Q: What are the target and the starting design?

Target, a nucleotidyltransferase family protein from Anaerolineales: MTILRTVRRCDPPDWLVGAGLIRNLVWDHLHGYSQPTPPRDIDVAFFDPADLSPERDAAVTAELTAVLPDVAWEATNQAAVHLWYAEKFGKTVPPLTSTIEAIATWPETATCTAVRLLSDDSLHIVAPFGLEDLFQMVLRRNPARVTQAQFHKRLQDKQIRQKWPLVQVIDG

Starting minibinder, 71 residues: MKKLSELNVYFDEDTDFDRDILRAFLRAALKLIEESPSLNSEKKERLAEVVYRKYKEYEEAYRKERRRKRR

Computed backbone of the complex, before any changes:
């Protein structure tokens, strides 16, 4: 909880923590692994439409690092994604309206998971596609923004089949 | 966004990040499996048994570690 308390203390607008780290933790556990599978970056998604600059991401990452320096923080303003998505992925996308909406566009349905630590110390869990694919070990393409070619490139680049051999791949 | 896609989980005690996340998602998975209309009852029971067993294993390991630290 120190990690999530650090993010709550910094309070980036509409923040959520999640994506690949959560999926990897669950799949490591379901495979019976005793050591966590890298990468171990903490992805902090936030939504600040008032400042779409790359410096906003760096400022949030620096603030988190100043509070808890031993964590590999990666903060990303989801309000700015449409400004760089086409250059990186070859497809123009509309602006997002919230961090939850951003999570629903992430590449695989099992990856579309995130948490927020609330003021009462409860964990708010977000899973737009549910948790079935995550716990059934299904890697399913989310067609919202990801093509079949991009999906297969990510599968290879992240070495999913090698890291988690029990995972079933569904190309959608 | 549906209410079933958002859940709150409370913990009495803090542990490390990995354990807290795993405990939260295991509890959430059990709740969603029981409430899901898309699974037939036989498939719900099989999936719930696997998830519940993993939850129990994780809770026992956590308890043993807590007792060892308190000694």
């Amino acid at each position: 909880m120190t990690i999530l308390r650090t993010v709550r203390r910094c309070d980036p607008p509409d923040w959520l923590v999640g994506a690949g780290l959560i999926r990897n933790l669950v799949w490591d556990h379901l495979h019976g692994y005793s050591q966590p599978t890298p990468p171990r970056d903490i992805d902090v998604a936030f939504f600040d439409p008032a400042d779409l600059s790359p410096e906003r991401d760096a400022a949030v990452t620096a603030e988190l690092t100043a509070v808890l320096p031993d964590v590999a923080w990666e903060a990303t303003n989801q309000a700015a994604v449409h400004l760089w998505y086409a250059e990186k992925f070859g497809k123009t996308v509309p602006p997002l309206t919230s961090t939850i909406e951003a999570i629903a566009t992430w590449p695989e349905t099992a990856t579309c998971t995130a948490v927020r630590l609330l003021s009462d110390d409860s964990l708010h869990i977000v899973a737009p596609f549910g948790l079935e694919d995550l716990f059934q070990m299904v890697l399913r393409r989310n067609p919202a923004r990801v093509t079949q070619a991009q999906f297969h490139k990510r599968l290879q680049d992240k070495q999913i089949r090698q890291k988690w051999p029990l995972v079933q791949v569904i190309d959608g | 966004m549906k209410k079933l896609s958002e859940l709150n989980v409370y913990f009495d005690e803090d542990t490390d990040f990995d354990r807290d996340i795993l405990r939260a998602f295991l509890r959430a998975a059990l709740k969603l499996i029981e409430e899901s209309p898309s699974l037939n009852s036989e498939k719900k029971e099989r999936l719930a048994e696997v998830v519940y067993r993993k939850y129990k294993e994780y809770e026992e390991a956590y308890r043993k570690e807590r007792r060892r630290k308190r000694r």

How do they fit together?

A: All structures and outcomes here are computed, so they are plausible but unconfirmed by experiment. The binder's strand pairs with the target's strand from Leu123 to Ala127. Its first helix covers a hydrophobic patch including target Ile22, Leu25 and Phe135, and its second reaches target His29 and Gln136. Each design is compared with the reference, the best so far.

Q: What happens when binder Phe25, in the first helix, changes to Ile?

A: The design ranks worse. Phe25 nestles among target Ile22, Val115, Ile125, Leu131 and Phe135, and the smaller Ile probably underfills that space. No reliable pose emerges.

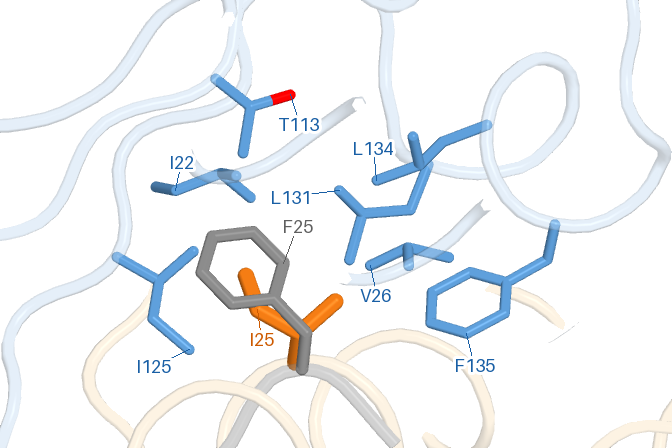
Phe25 to Ile near target Ile22, Ile125 and Phe135, with the old side chain gray, the new one orange and target residues blue. These views use one predicted model apiece and draw its polar contacts as dashes; the discussion ignores those that don't recur across predictions.

Q: And binder Asp18 to Leu?

A: That is predicted to destabilize the complex. Asp18 touches target Leu25 and forms a salt bridge with target Arg40, which Leu cannot do. The binder's placement becomes uncertain.

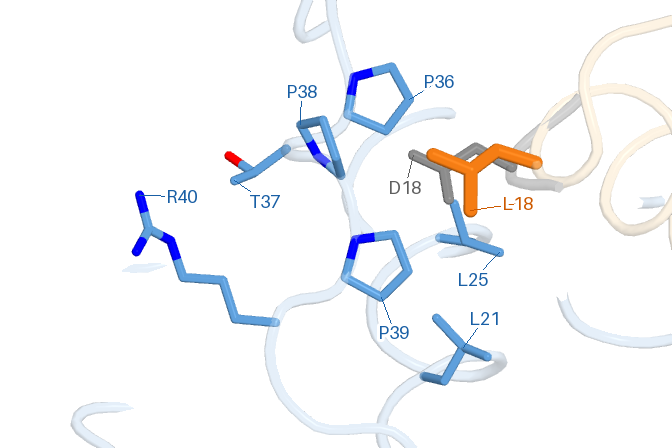
Asp18 to Leu near target Leu25 and Arg40.

Q: How does binder Ala28 to Glu fare?

A: It ranks about the same. Ala barely reaches the target, whereas Glu rests on target Leu123 and Ile125. However, the binder shifts and loses backbone hydrogen bonds to target Ile125 and Ala127, perhaps cancelling any gain.

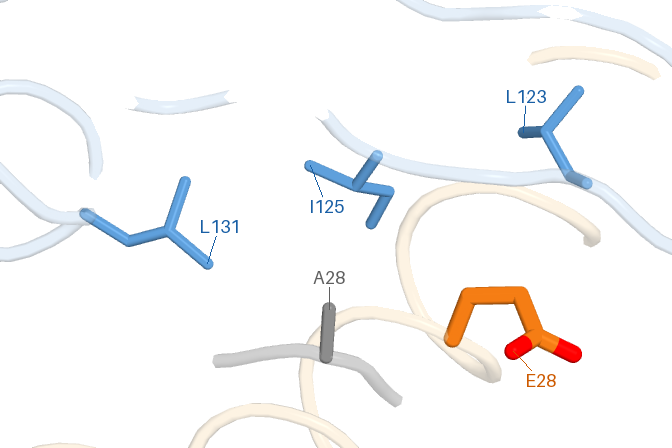
Ala28 to Glu near target Leu123, Ile125 and Leu131.

Q: What about binder Asp18 to Asn together with Phe25 to Ile?

A: The pair ranks worse, with no dependable pose. Asn lacks the charge that complements target Arg40, but Ile25 is unfavorable by itself, so Asn's share is unknown.

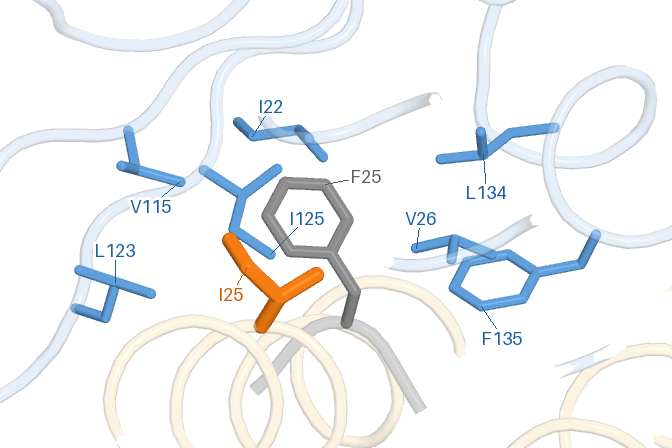
Phe25 to Ile near target Ile22, Val115 and Phe135.

Q: In the second helix, what does binder Val51 to Met do?

A: The ranking holds level. Val51 leans on target Phe135. Met is also hydrophobic, but the pose is too uncertain to say whether it keeps that contact.

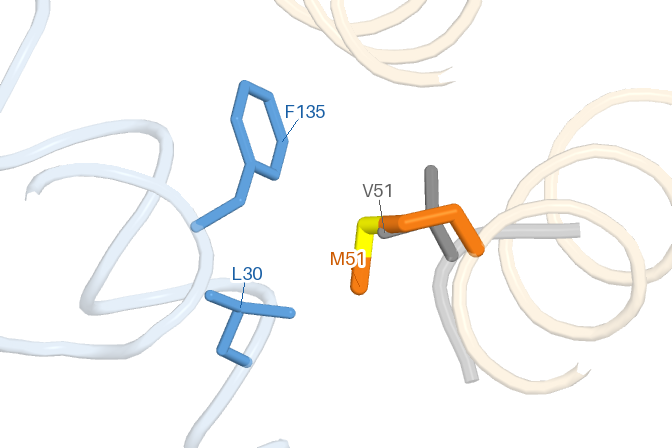
Val51 to Met near target Leu30 and Phe135.

Q: And binder Leu7 to Ala, in the strand?

A: This change is predicted to destabilize the complex, and the pose is unresolved. Leu7 bonds to target Ile125 through its backbone, which Ala could also do, so that contact does not explain the result. Ala's weaker preference for strands may matter.

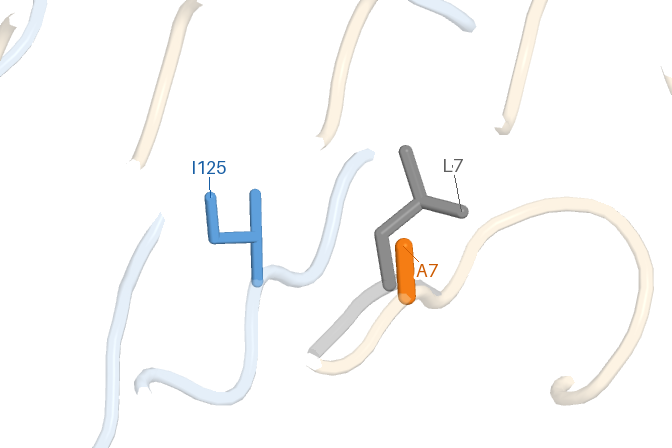
Leu7 to Ala beside target Ile125.

Q: What if binder Val51 becomes Leu?

A: There is no appreciable change in rank. Leu keeps the contact with target Phe135, while binder Asp20 and Lys54 lose theirs with target Met1 and His29. Extra bulk seems to add nothing here.

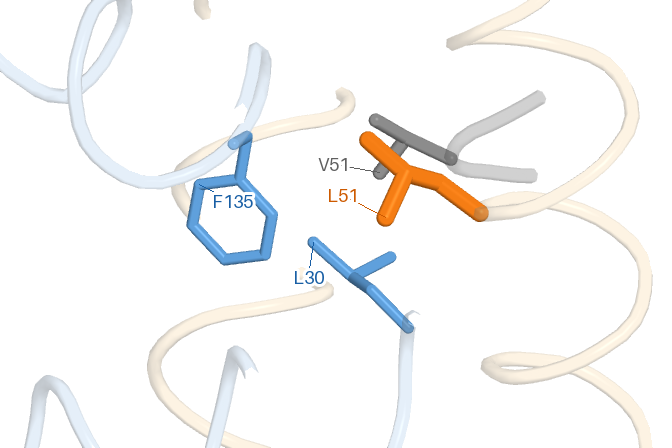
Val51 to Leu near target Leu30 and Phe135.

Q: What comes of binder Ser5 to Val?

A: It is predicted to stabilize the complex, and this design becomes the reference. Val keeps the backbone bond to target Ala127 and adds packing against target Gly130. Binder Leu4 gains a backbone bond to target Pro128, though some contacts elsewhere disappear. Val favors strands, which may help extend the pairing.

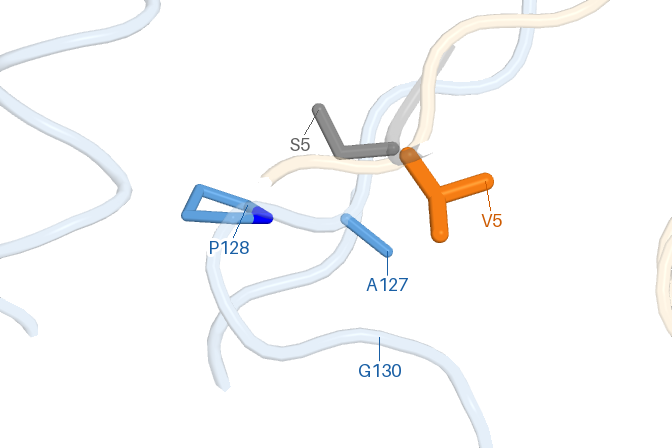
Ser5 to Val near target Ala127, Pro128 and Gly130.

Q: How about binder Leu22 to Glu with Phe25 to Leu?

A: Together they rank far worse, leaving no trustworthy pose. Leu22 lies against target Val26 and His29. One change brings charge to a largely hydrophobic surface and the other removes the aromatic ring from the pocket; their effects cannot be separated.

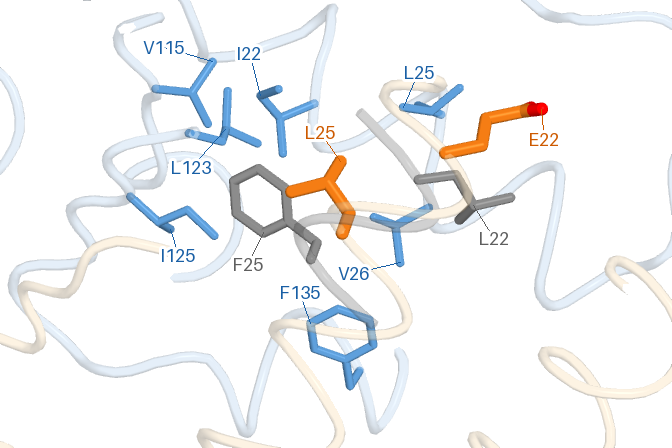
Phe25 to Leu and Leu22 to Glu near target Ile22, Val26 and Phe135.

Q: Near the binder's N-terminus, what does Lys2 to Gly do?

A: The design ranks better and is the new reference, carrying Gly2 and Val5. Lys only grazes target Pro128 and Phe129, while Gly forms a backbone hydrogen bond with Phe129. Its flexibility plausibly lets the chain settle closer.

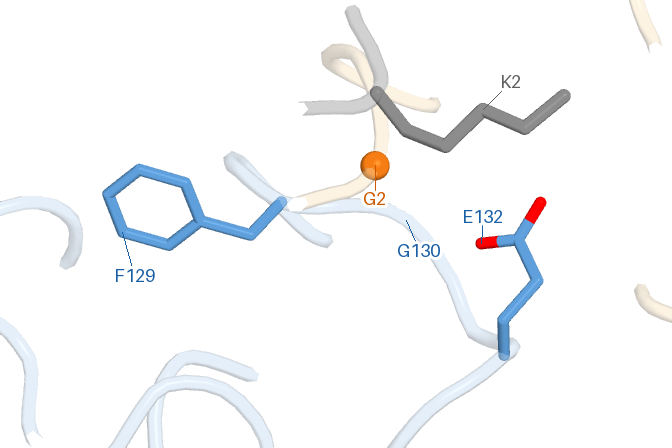
Lys2 to Gly near target Phe129, Gly130 and Glu132.

Q: And binder Leu4 to Pro?

A: Predicted stability is essentially unchanged. Pro still touches target Pro128 but loses the backbone bond to it, suggesting that this bond is dispensable.

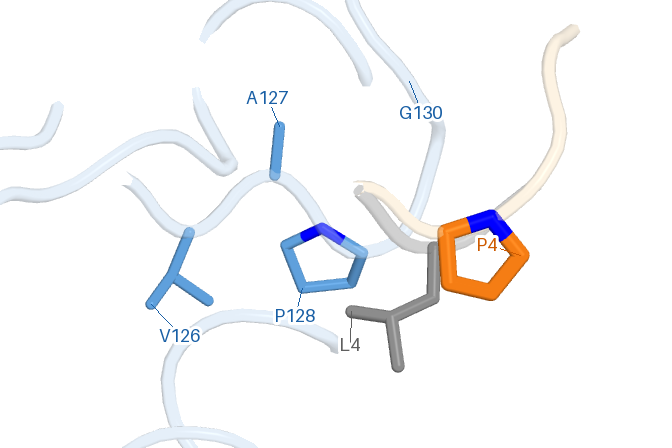
Leu4 to Pro near target Ala127 and Pro128.

Q: What follows from binder Phe17 to Glu?

A: It ranks worse. Phe packs against target Ile3, Leu4 and Leu21, whereas Glu hydrogen bonds to the target backbone from Thr2 to Leu4. Binder Ile21 also trades target Ile22 and Val115 for Leu4. The polar gains may not repay the lost hydrophobic packing in this design.

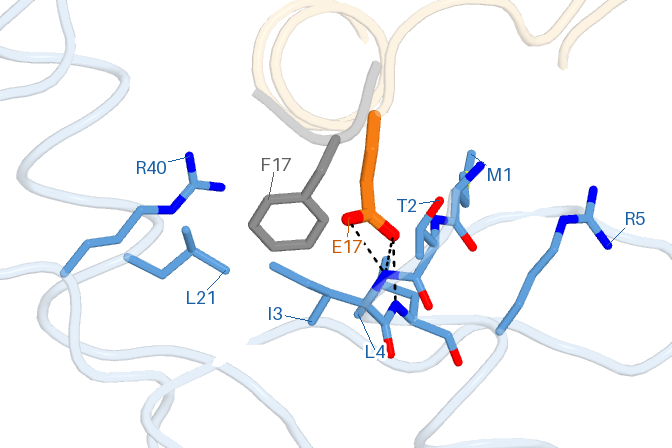
Phe17 to Glu near target Thr2, Ile3, Leu4 and Leu21.

Q: What about binder Ala24 to Leu?

A: A large destabilization is predicted, with no clear pose. Ala24 sits just off target Leu123 and Ile125, and the gap is probably too narrow for Leu.

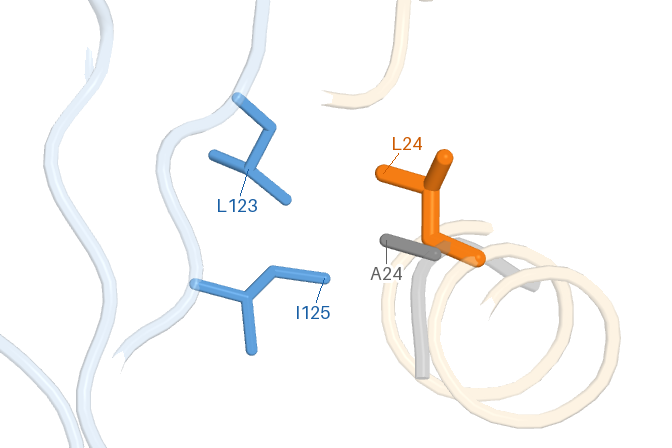
Ala24 to Leu near target Leu123 and Ile125.

Q: And Asp14 to Met, in the binder's loop?

A: The rank barely moves. Met gives up the salt bridge with target Arg5, stays against target Met1 and reaches target Leu123, apparently an even exchange.

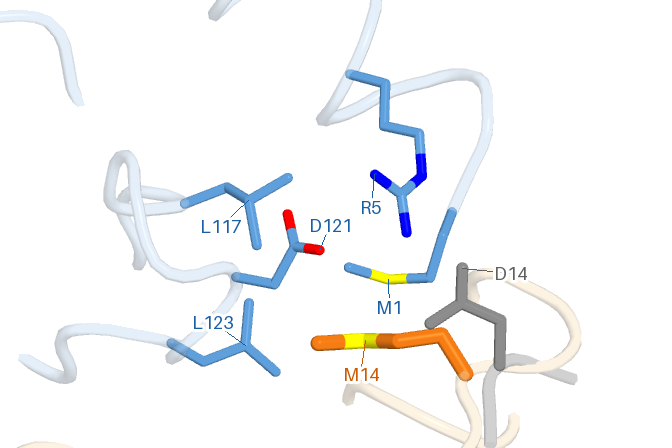
Asp14 to Met near target Met1, Arg5 and Leu123.

Q: How does binder Glu6 to Asp turn out?

A: It ranks worse. Glu lies across target His124 and Val126, but Asp makes no lasting contact, and the hydrogen bond from binder Asn8 to target His124 goes too. Asp has the same charge, so its shorter reach or poorer fit to a strand is the likely cause.

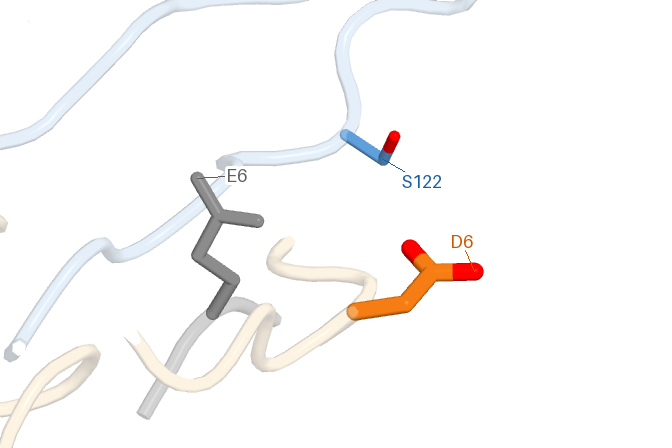
Glu6 to Asp near target Ser122, with the old binder laid onto the new pose.

Q: What does binder Ile21 to Gln do?

A: The design ranks far worse and has no settled pose. Ile21 fits against target Ile22, Leu25 and Val115, where burying a polar amide is probably costly.

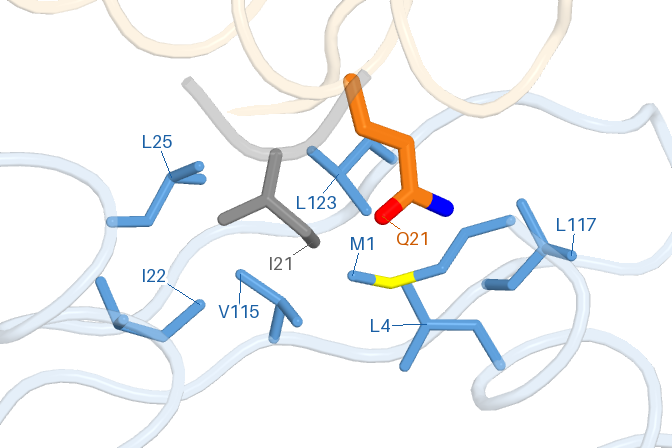
Ile21 to Gln near target Ile22, Leu25 and Val115.

Q: And binder Phe17 to Glu combined with Tyr58 to Leu?

A: This pair is predicted to stabilize the complex greatly and becomes the reference. Glu17 hydrogen bonds to target Thr2 and the backbone of target Ile3 and Leu4, where a negative charge suits the start of a helix. Leu58 packs against target His29, which Tyr hardly reaches, and binder Ser36 gains a hydrogen bond to target Glu132. Since Glu17 alone ranks worse, Leu58 appears important, but without a design changing only Tyr58 it is unclear whether it acts independently or needs Glu17.

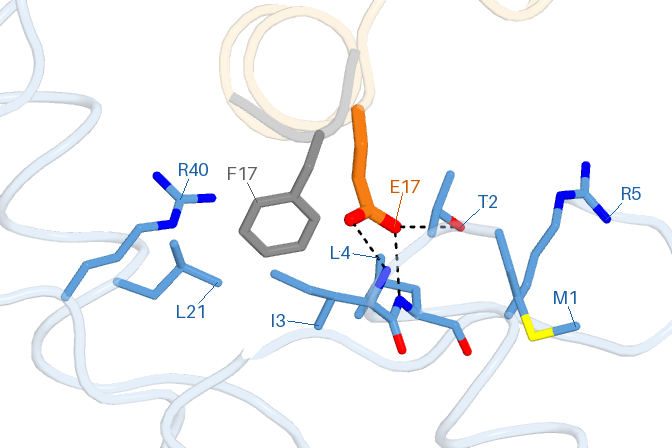
Phe17 to Glu near target Thr2, Ile3 and Leu4.

Q: Which design is best overall?

A: The one with Lys2 to Gly, Ser5 to Val, Phe17 to Glu and Tyr58 to Leu. It ranks far better than the start, with a confidently predicted interface.

Final sequence: MGKLVELNVYFDEDTDEDRDILRAFLRAALKLIEESPSLNSEKKERLAEVVYRKYKELEEAYRKERRRKRR

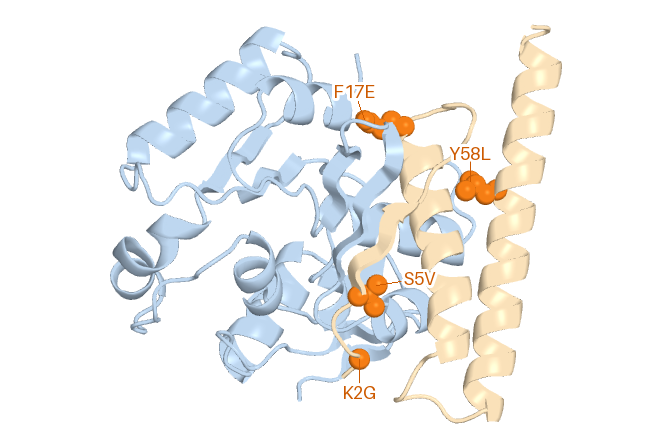
The final complex, with the target pale blue, the binder pale orange and side chains that differ from the start as orange spheres.

Q: What does this target want from a binder?

A: The predictions favor a strand paired along target Leu123 to Ala127, with binder Val5, Leu7 and a long side chain such as Glu6, preceded by a flexible Gly2 that reaches target Phe129. In the binder's first helix they favor aromatic Phe25 and hydrophobic Ile21 on the nonpolar patch, small Ala24, and acidic Asp18 facing target Arg40. Binder Leu58 against target His29 is favored together with Glu17, while binder positions 4, 14, 28 and 51 tolerate the replacements tried. They argue against shrinking binder positions 6, 7 or 25, enlarging 24, making 21 polar, replacing Asp18 with a hydrophobic residue, or introducing Glu17 by itself.